# Shaping a nanobody against Moraxella single-stranded DNA-binding protein

Target, single-stranded DNA-binding protein from Moraxella (possibly one domain of it): MKMLVESINRVKRSGKSKNGNDYTIDVTEVVVKVPYDNADGFGSKFITYPYGKSDNFEKLQTLRGKLPIELDIELGSELNQYSQPVTVVNDIKLPTVKTA

Starting nanobody (VHH, 124 residues): QVKLEESGGGLVQAGGSLRLSCAASERIDIDYEVAWFRQAPGAEREFVAVIELAINLTYYADSVKGRFTISRDNAKVTVYLQMNNLKREDTAVYFCAVMDLSDASRYFKPFDYWGQGTQVTVSS

The predicted pose of the binder on its target:
Amino acid sequence: MKMLVESINRVKRSGKSKNGNDYTIDVTEVVVKVPYDNADGFGSKFITYPYGKSDNFEKLQTLRGKLPIELDIELGSELNQYSQPVTVVNDIKLPTVKTA
Amino acid sequence: QVKLEESGGGLVQAGGSLRLSCAASERIDIDYEVAWFRQAPGAEREFVAVIELAINLTYYADSVKGRFTISRDNAKVTVYLQMNNLKREDTAVYFCAVMDLSDASRYFKPFDYWGQGTQVTVSS
Repeated sequence: MKMLVESINRVKRSGKSKNGNDYTIDVTEVVVKVPYDNADGFGSKFITYPYGKSDNFEKLQTLRGKLPIELDIELGSELNQYSQPVTVVNDIKLPTVKTA
Repeated sequence: QVKLEESGGGLVQAGGSLRLSCAASERIDIDYEVAWFRQAPGAEREFVAVIELAINLTYYADSVKGRFTISRDNAKVTVYLQMNNLKREDTAVYFCAVMDLSDASRYFKPFDYWGQGTQVTVSS
């Protein structure tokens, strides 16, 4: 589906929680802008979709300086480590180079 | 803090239908998703259906595809689960839950808020 992509972020960090457990966040974030208008507010909100791990950021480097842009995004559903659904980006169709 | 309350559960014969409701104590913004889960006695809780409120994007567990429909009320912030052609294996406590879609860390955490559940019992 076509979505207005506002930003692309690389996040890779690790540490310990308050309970002493190790954690790792390793993700590429695709942030999309959606309009909203209701009794309590109006304008735009942002939805952040995970797009694989942080190394997927390199696949999107050609978008530098071109955001915000409308892109054709394939969304899917994965189960996280708690067996709960998360909407994810499965694929992004990048603009085609005319001469290849 | 969002409080969720499920309703519409009960006893129904196999082949019958029920509609569950998930009511929130305050507006659930369009940057949330709402999901239904169920837990049968002695089993782990399993995913049933989810809707993203901003774009009405829906996903279903394979076991309920074609029989269950998740939807929302445009006038109220209420989410429904229409359950058709019910089977004995659909007997469970059904929970609704919500998650903030602006939070990418959701891939690494459970849903933010949960209801108390409503019992669905399918008899032969």

The site consists mostly of target strands, including K45 to P50, L75 to N80 and S83 to V88, with loops at Y36 to D40 and Q81 to Y82. All three binder CDRs and some framework residues reach it. Numbering is sequential along each chain, not an antibody scheme.

Every structure and binding effect here is computed rather than measured. Each round is compared with the template, meaning the best design so far.

## Round 1: F111->L

Binder F111, in CDR3, packs against target Q84 and P85 and hydrogen-bonds to Q84 through its backbone. Predicted binding is on par with the template, which stays. Leucine loses target P85 but keeps both Q84 interactions, which may be enough.

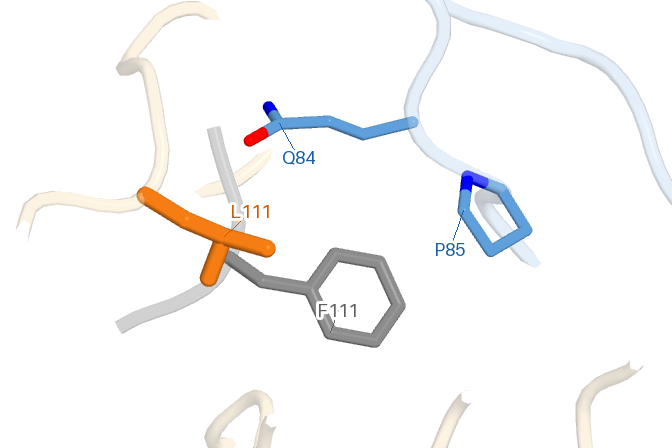
F111->L beside target Q84 and P85, with the old side chain gray, the new one orange and target residues blue. Throughout, dashed lines are the polar contacts of just the one model drawn; the text counts only contacts that most of the models share.

## Round 2: K109->S

Binder K109, in CDR3, makes a backbone hydrogen bond to target N80. The computed verdict is inconsequential, and lysine stays. Serine makes the same bond, so the side chain probably matters little.

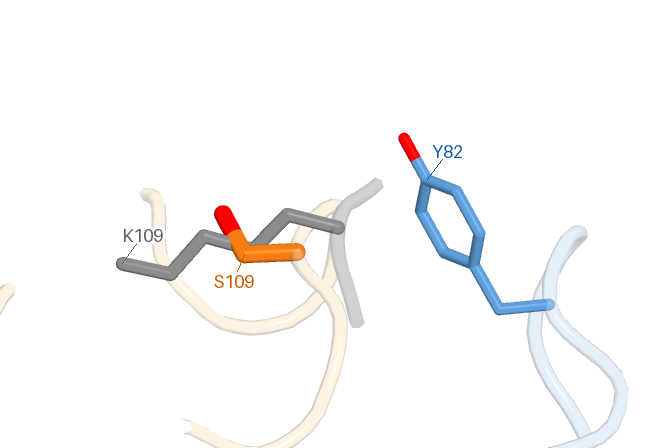
K109->S near target Y82.

## Round 3: D31->Q

Binder D31, in CDR1, packs against target K45 and forms a salt bridge with it. This change is predicted to enhance affinity and enters the template. Glutamine gives up the salt bridge, but still touches target K45, adds I47 and hydrogen-bonds to the F46 backbone. Its longer reach and ability to donate hydrogen bonds likely suit this strand better than a negative charge.

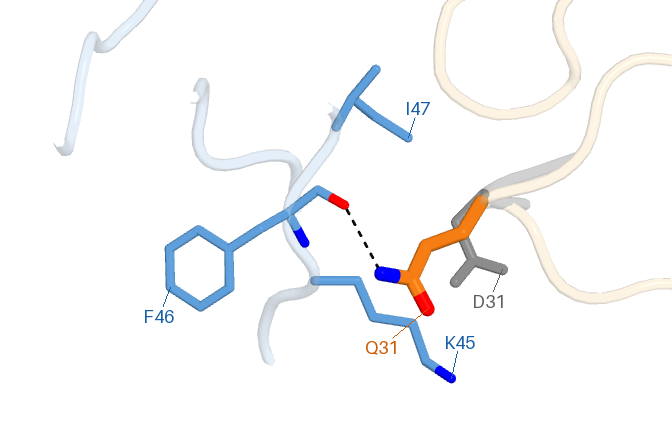
D31->Q with target K45, F46 and I47.

## Round 4: E52->F + I55->P + F111->D

In CDR2, binder E52 packs against and hydrogen-bonds to target Y49, while I55 touches target M1. Binder F111 rests on target Q84 and P85. Given these changes, the binder is expected to bind far worse, so they are dropped.

No reliable bound arrangement emerges, leaving no contacts to interpret. Losing a polar partner, constraining the loop and putting charge against a proline ring are all possible causes.

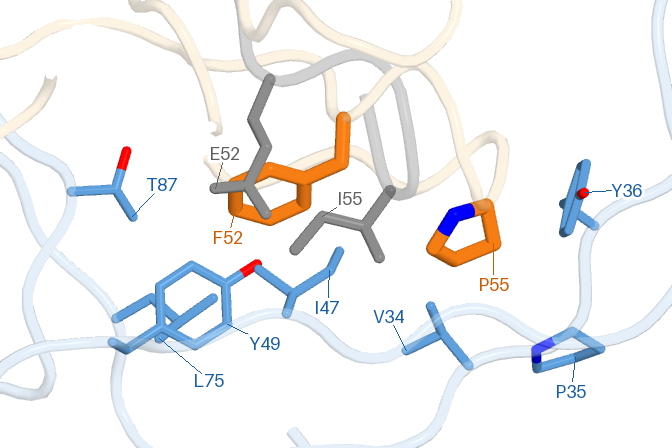
E52->F + I55->P amid target V34, I47, Y49, L75 and T87.

## Round 5: E52->D + F111->Y

Binder E52 again starts against target Y49, and F111 against target Q84 and P85. By the model's reckoning this is a stronger binder, and it becomes the template.

The shorter D52 packs against and hydrogen-bonds to both target Y49 and T87. Y111 keeps the ring's contacts and adds a hydrogen bond to the target P85 backbone. Either could account for the gain.

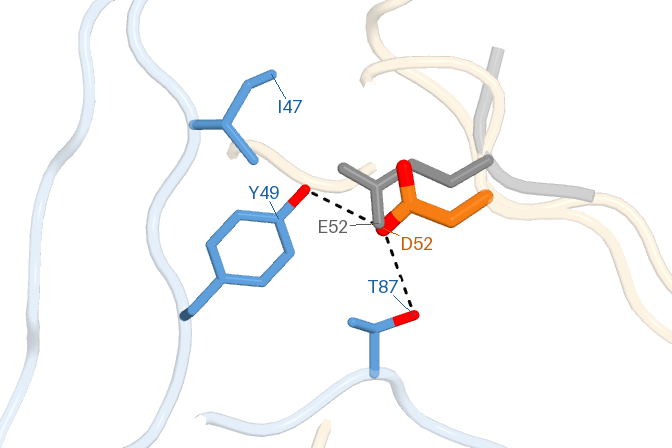
E52->D with target I47, Y49 and T87.

## Round 6: I30->V + I55->P

Binder I30, in CDR1, packs against target V34, Y36 and K45, and binder I55 against target M1 and L75. The prediction is looser binding, so the template stands.

Both replacements keep those partners, but binder D52 loses its packing on target Y49 and binder A54 leaves target I47. Proline may distort CDR2, though it is not tested alone.

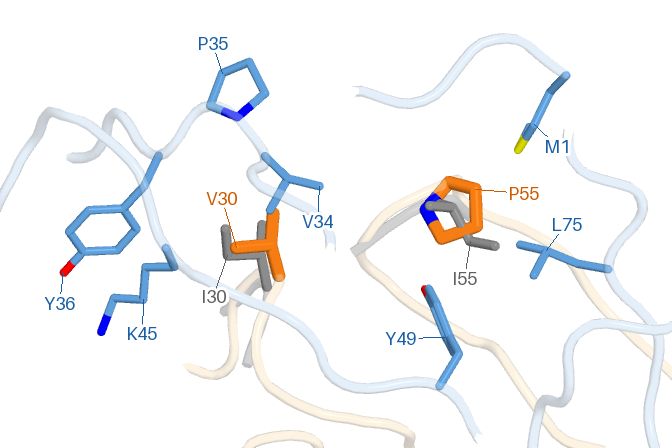
I30->V + I55->P with target M1, V34, Y36, K45 and L75.

## Round 7: A54->S + I55->Y + Y111->K

In CDR2, binder A54 touches target I47 and I55 touches target M1 and L75. Binder Y111 holds target Q84 and P85. The computed verdict is strongly detrimental, and nothing is kept.

S54 only grazes target I47, Y55 trades target L75 for M3 and Y49, and K111 retains just its backbone bond. Weakening nonpolar packing in both loops plausibly explains the drop.

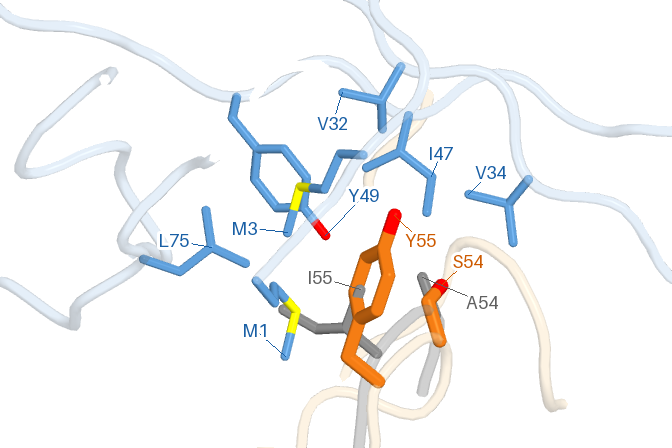
A54->S + I55->Y with target M1, M3, I47, Y49 and L75.

## Round 8: R27->S + L57->W + Y111->I

Binder R27, in CDR1, touches target N38 and forms a salt bridge with D40. Binder L57, in CDR2, rests on target L75, and Y111 on target Q84 and P85. The set is predicted to reduce affinity sharply and is discarded.

S27 has no lasting contact, and I111 loses target P85. W57 additionally reaches target G76 and T87, but binder D52 loses its hydrogen bond to T87. The losses seem to outweigh tryptophan's extra surface.

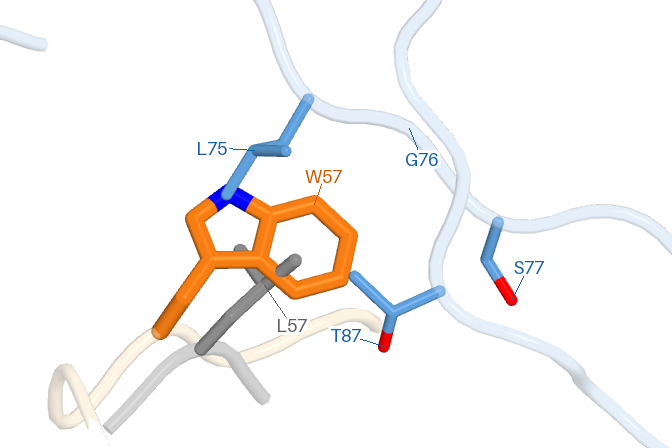
L57->W with target L75, G76, S77 and T87.

## Round 9: R106->M + Y111->V

Binder R106, in CDR3, hydrogen-bonds to the target T48 backbone and packs against V86. Binder Y111 engages target Q84 and P85. With these changes the binder is expected to bind worse, so the template stays.

M106 merely brushes target N80, V111 loses target P85, and binder framework W114 leaves target Q84. Either change could be loosening CDR3.

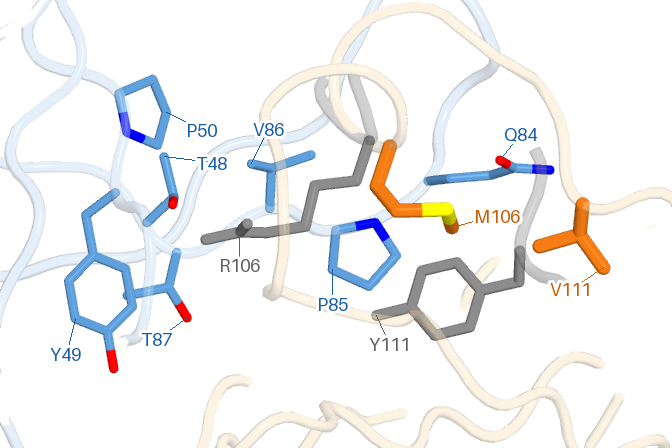
R106->M + Y111->V with target T48, Q84, P85 and V86.

## Round 10: E33->D + F108->N + P110->A

Binder E33, in CDR1, touches target V86 and T87, hydrogen-bonding to T87's side chain and backbone. In CDR3, F108 packs against target I25 and V27, and P110 against target Y82. The model rates this a weaker binder, and it is set aside.

D33 keeps only its bond to the target T87 side chain, while A110 still touches target Y82. N108 keeps the backbone bond to target Q81 but leaves I25 and V27. That greasy patch likely prefers phenylalanine, although the change is not isolated.

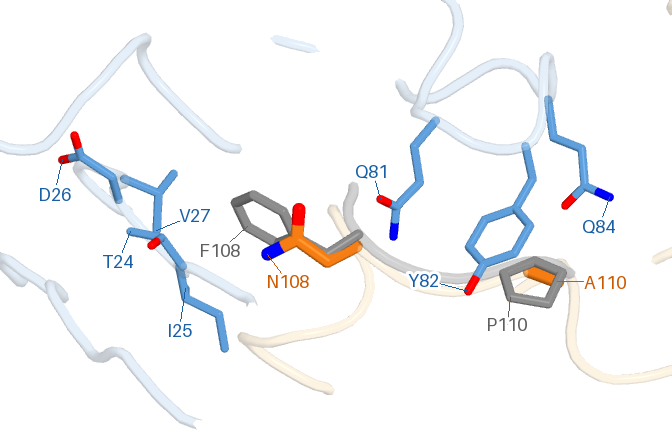
F108->N + P110->A with target I25, V27, Q81 and Y82.

## Round 11: Y107->F

Binder Y107, in CDR3, hydrogen-bonds to target E78 and packs against V86 and V88. Predicted binding matches the template, so tyrosine stays. Phenylalanine loses the bond and packs against target V27, T48, Y49, P50 and V86, suggesting the hydroxyl is dispensable.

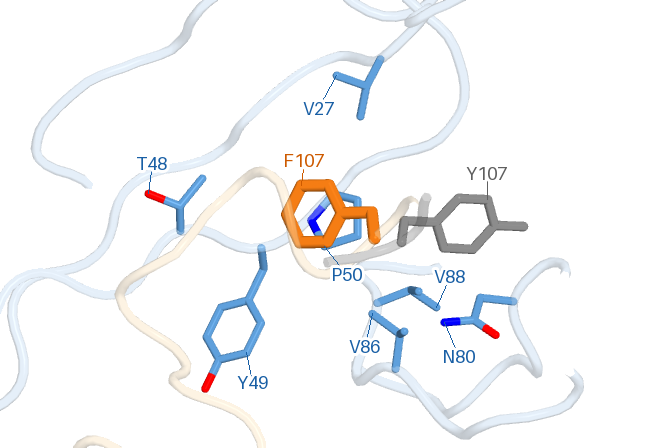
Y107->F with target V27, T48, Y49, P50, V86 and V88.

## Round 12: L101->F + S102->M + Y111->L

In CDR3, binder L101 packs against target I47 and pairs backbone to backbone with T48. Binder S102 skims target F46, and Y111 holds target Q84 and P85. The computed effect is very detrimental, and the template is unchanged.

F101 keeps the backbone pairing but swaps target I47 for Y49, V86 and T87, while binder D52 loses its packing on Y49 and T87. The ring may be crowding it out. M102 gains a backbone bond to target T48, and L111 loses target P85, so the blame may be shared.

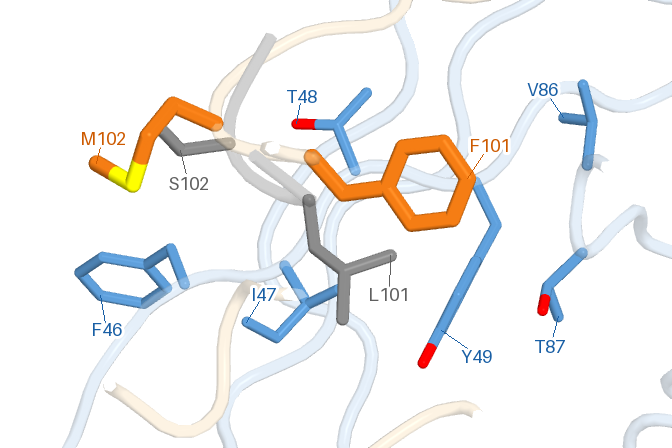
L101->F + S102->M with target F46, I47, T48, Y49, V86 and T87.

## Round 13: I30->V + E33->S + I55->V

Binder I30 touches target V34, Y36 and K45. Binder E33 touches target V86 and hydrogen-bonds to T87, and binder I55 rests on target M1 and L75. Together the changes are predicted to enhance affinity, giving a new template.

V30 keeps its partners, V55 adds target M3, and binder M99 now packs against target V86. S33 hardly touches target T87. Removing a partly buried charge might repay the lost hydrogen bonds, but the contacts do not settle it.

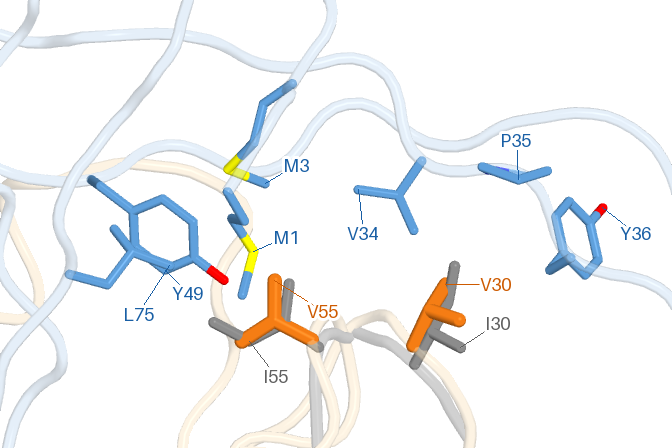
I30->V + I55->V with target M1, M3, V34, Y36 and L75.

## Round 14: A54->F + V55->G + M99->K

Binder A54 touches target I47, V55 covers target M1, M3 and L75, and M99, in CDR3, touches target V86. Given this set, the binder is expected to bind worse, so it is not adopted.

F54 spreads over target M1, M3, V34 and I47, but G55 and K99 make only glancing contact, and binder D52 loses its bond to target Y49. A bigger neighbour apparently cannot offset those losses.

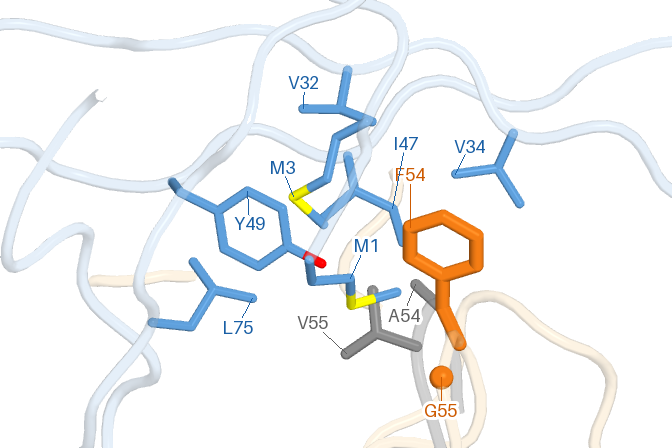
A54->F + V55->G with target M1, M3, V34, I47 and L75.

## Round 15: S105->G

Binder S105, in CDR3, lies only loosely against target E29. The model finds the variant as good a binder as the template, which stays. Glycine is just as peripheral, so little is probably at stake, even though binder Y107 shifts from target E78 toward E29.

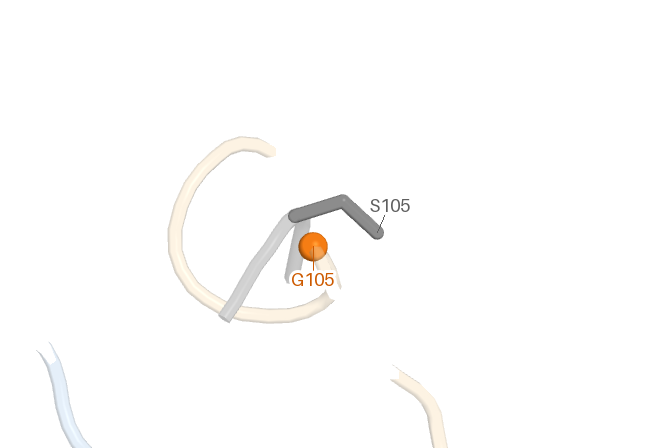
S105->G, with no target residue near enough to draw.

## Round 16: D52->P + Y107->V + Y111->L

Binder D52 hydrogen-bonds to target Y49 and T87. Binder Y107 packs against target P50, V86 and V88 and bonds to E78, while Y111 holds target Q84 and P85. Binding is predicted to be looser, and the changes are dropped.

P52 loses its hydrogen bonds, V107 touches only target P50, and L111 loses target P85. Since leucine was tolerated in place of phenylalanine at 111, the other changes may matter more.

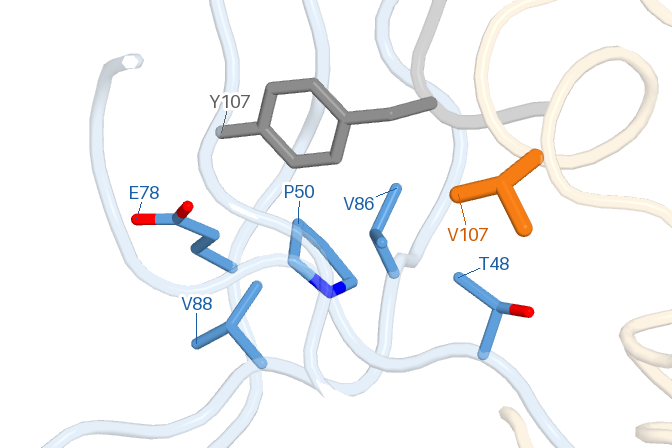
Y107->V with target P50, E78, V86 and V88.

## Round 17: R106->M

In this template, binder R106 only brushes target N80. The computed effect is inconsequential, and arginine stays. Methionine packs against target T48 and Y49 without evident benefit. This hints that Y111->V drove the loss in round 9, though arginine was more engaged then.

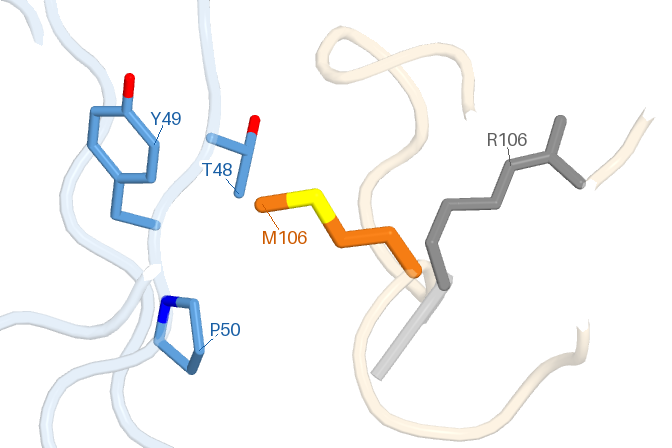
R106->M with target T48, Y49 and P50.

## Round 18: Y107->I

Binder Y107 covers target P50, V86 and V88 and hydrogen-bonds to E78. The change is predicted to be affinity-neutral and is not kept. Isoleucine retains target P50 and V86, so a sizeable hydrophobe seems sufficient, aromatic or not.

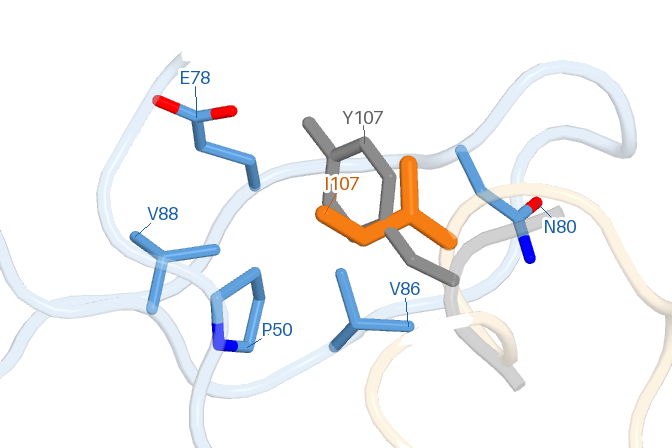
Y107->I with target P50, E78, V86 and V88.

## Round 19: V55->I

Binder V55 packs against target M1, M3 and L75. With isoleucine restored, the binder is expected to bind no differently, and valine stays. The partners are identical, suggesting that round 13's gain came from I30->V, E33->S or both.

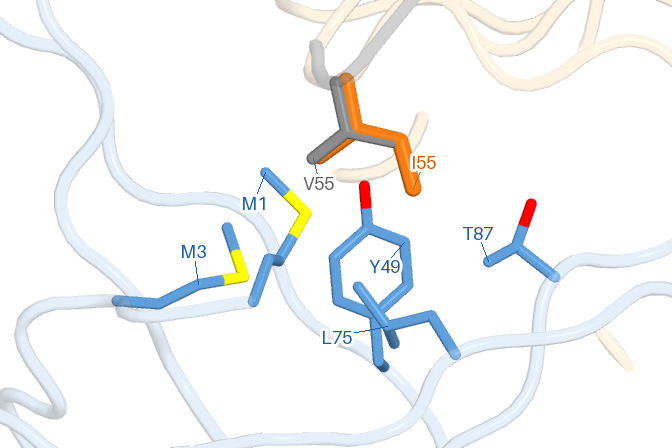
V55->I with target M1, M3 and L75.

## What this target wants

The best design is the round 13 template, carrying I30->V + D31->Q + E33->S + E52->D + I55->V + F111->Y. It is predicted to bind far better than the start, with a confidently modelled interface.

Final sequence: QVKLEESGGGLVQAGGSLRLSCAASERIDVQYSVAWFRQAPGAEREFVAVIDLAVNLTYYADSVKGRFTISRDNAKVTVYLQMNNLKREDTAVYFCAVMDLSDASRYFKPYDYWGQGTQVTVSS

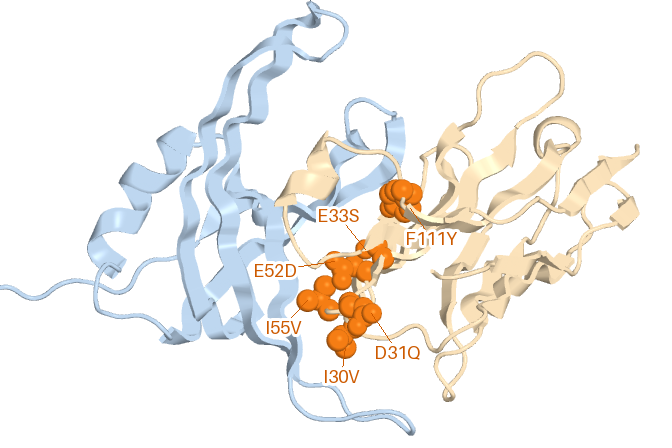
The final complex, with the target pale blue, the binder pale orange and the changed side chains as orange spheres.

In CDR1, the predictions favor glutamine at binder 31 beside target K45, the only gain traced to a single change. The favored design also has R27 paired with target D40, a branched hydrophobe at 30 against target V34 and Y36, and a small neutral residue at 33.

In CDR2, they favor aspartate at 52, bonded to target Y49 and T87, and valine or isoleucine at 55 against target M1, M3 and L75. Alanine at 54 and leucine at 57 complete the packing.

In CDR3, they favor L101 on target I47, a sizeable hydrophobe at 107 over target P50 and V86, F108 on target I25 and V27, and tyrosine at 111 against target Q84 and P85, which framework residues also help cover. Backbone bonds to target T48, N80, Q81 and Q84 run through this loop, while binder 105, 106 and 109 look tolerant.

The predictions argue against proline or glycine at binder 55, proline at 52, bulky rings in CDR2 or at 101, and polar or charged replacements at 99, 108 or 111. Those warnings all come from combined changes, so each is provisional.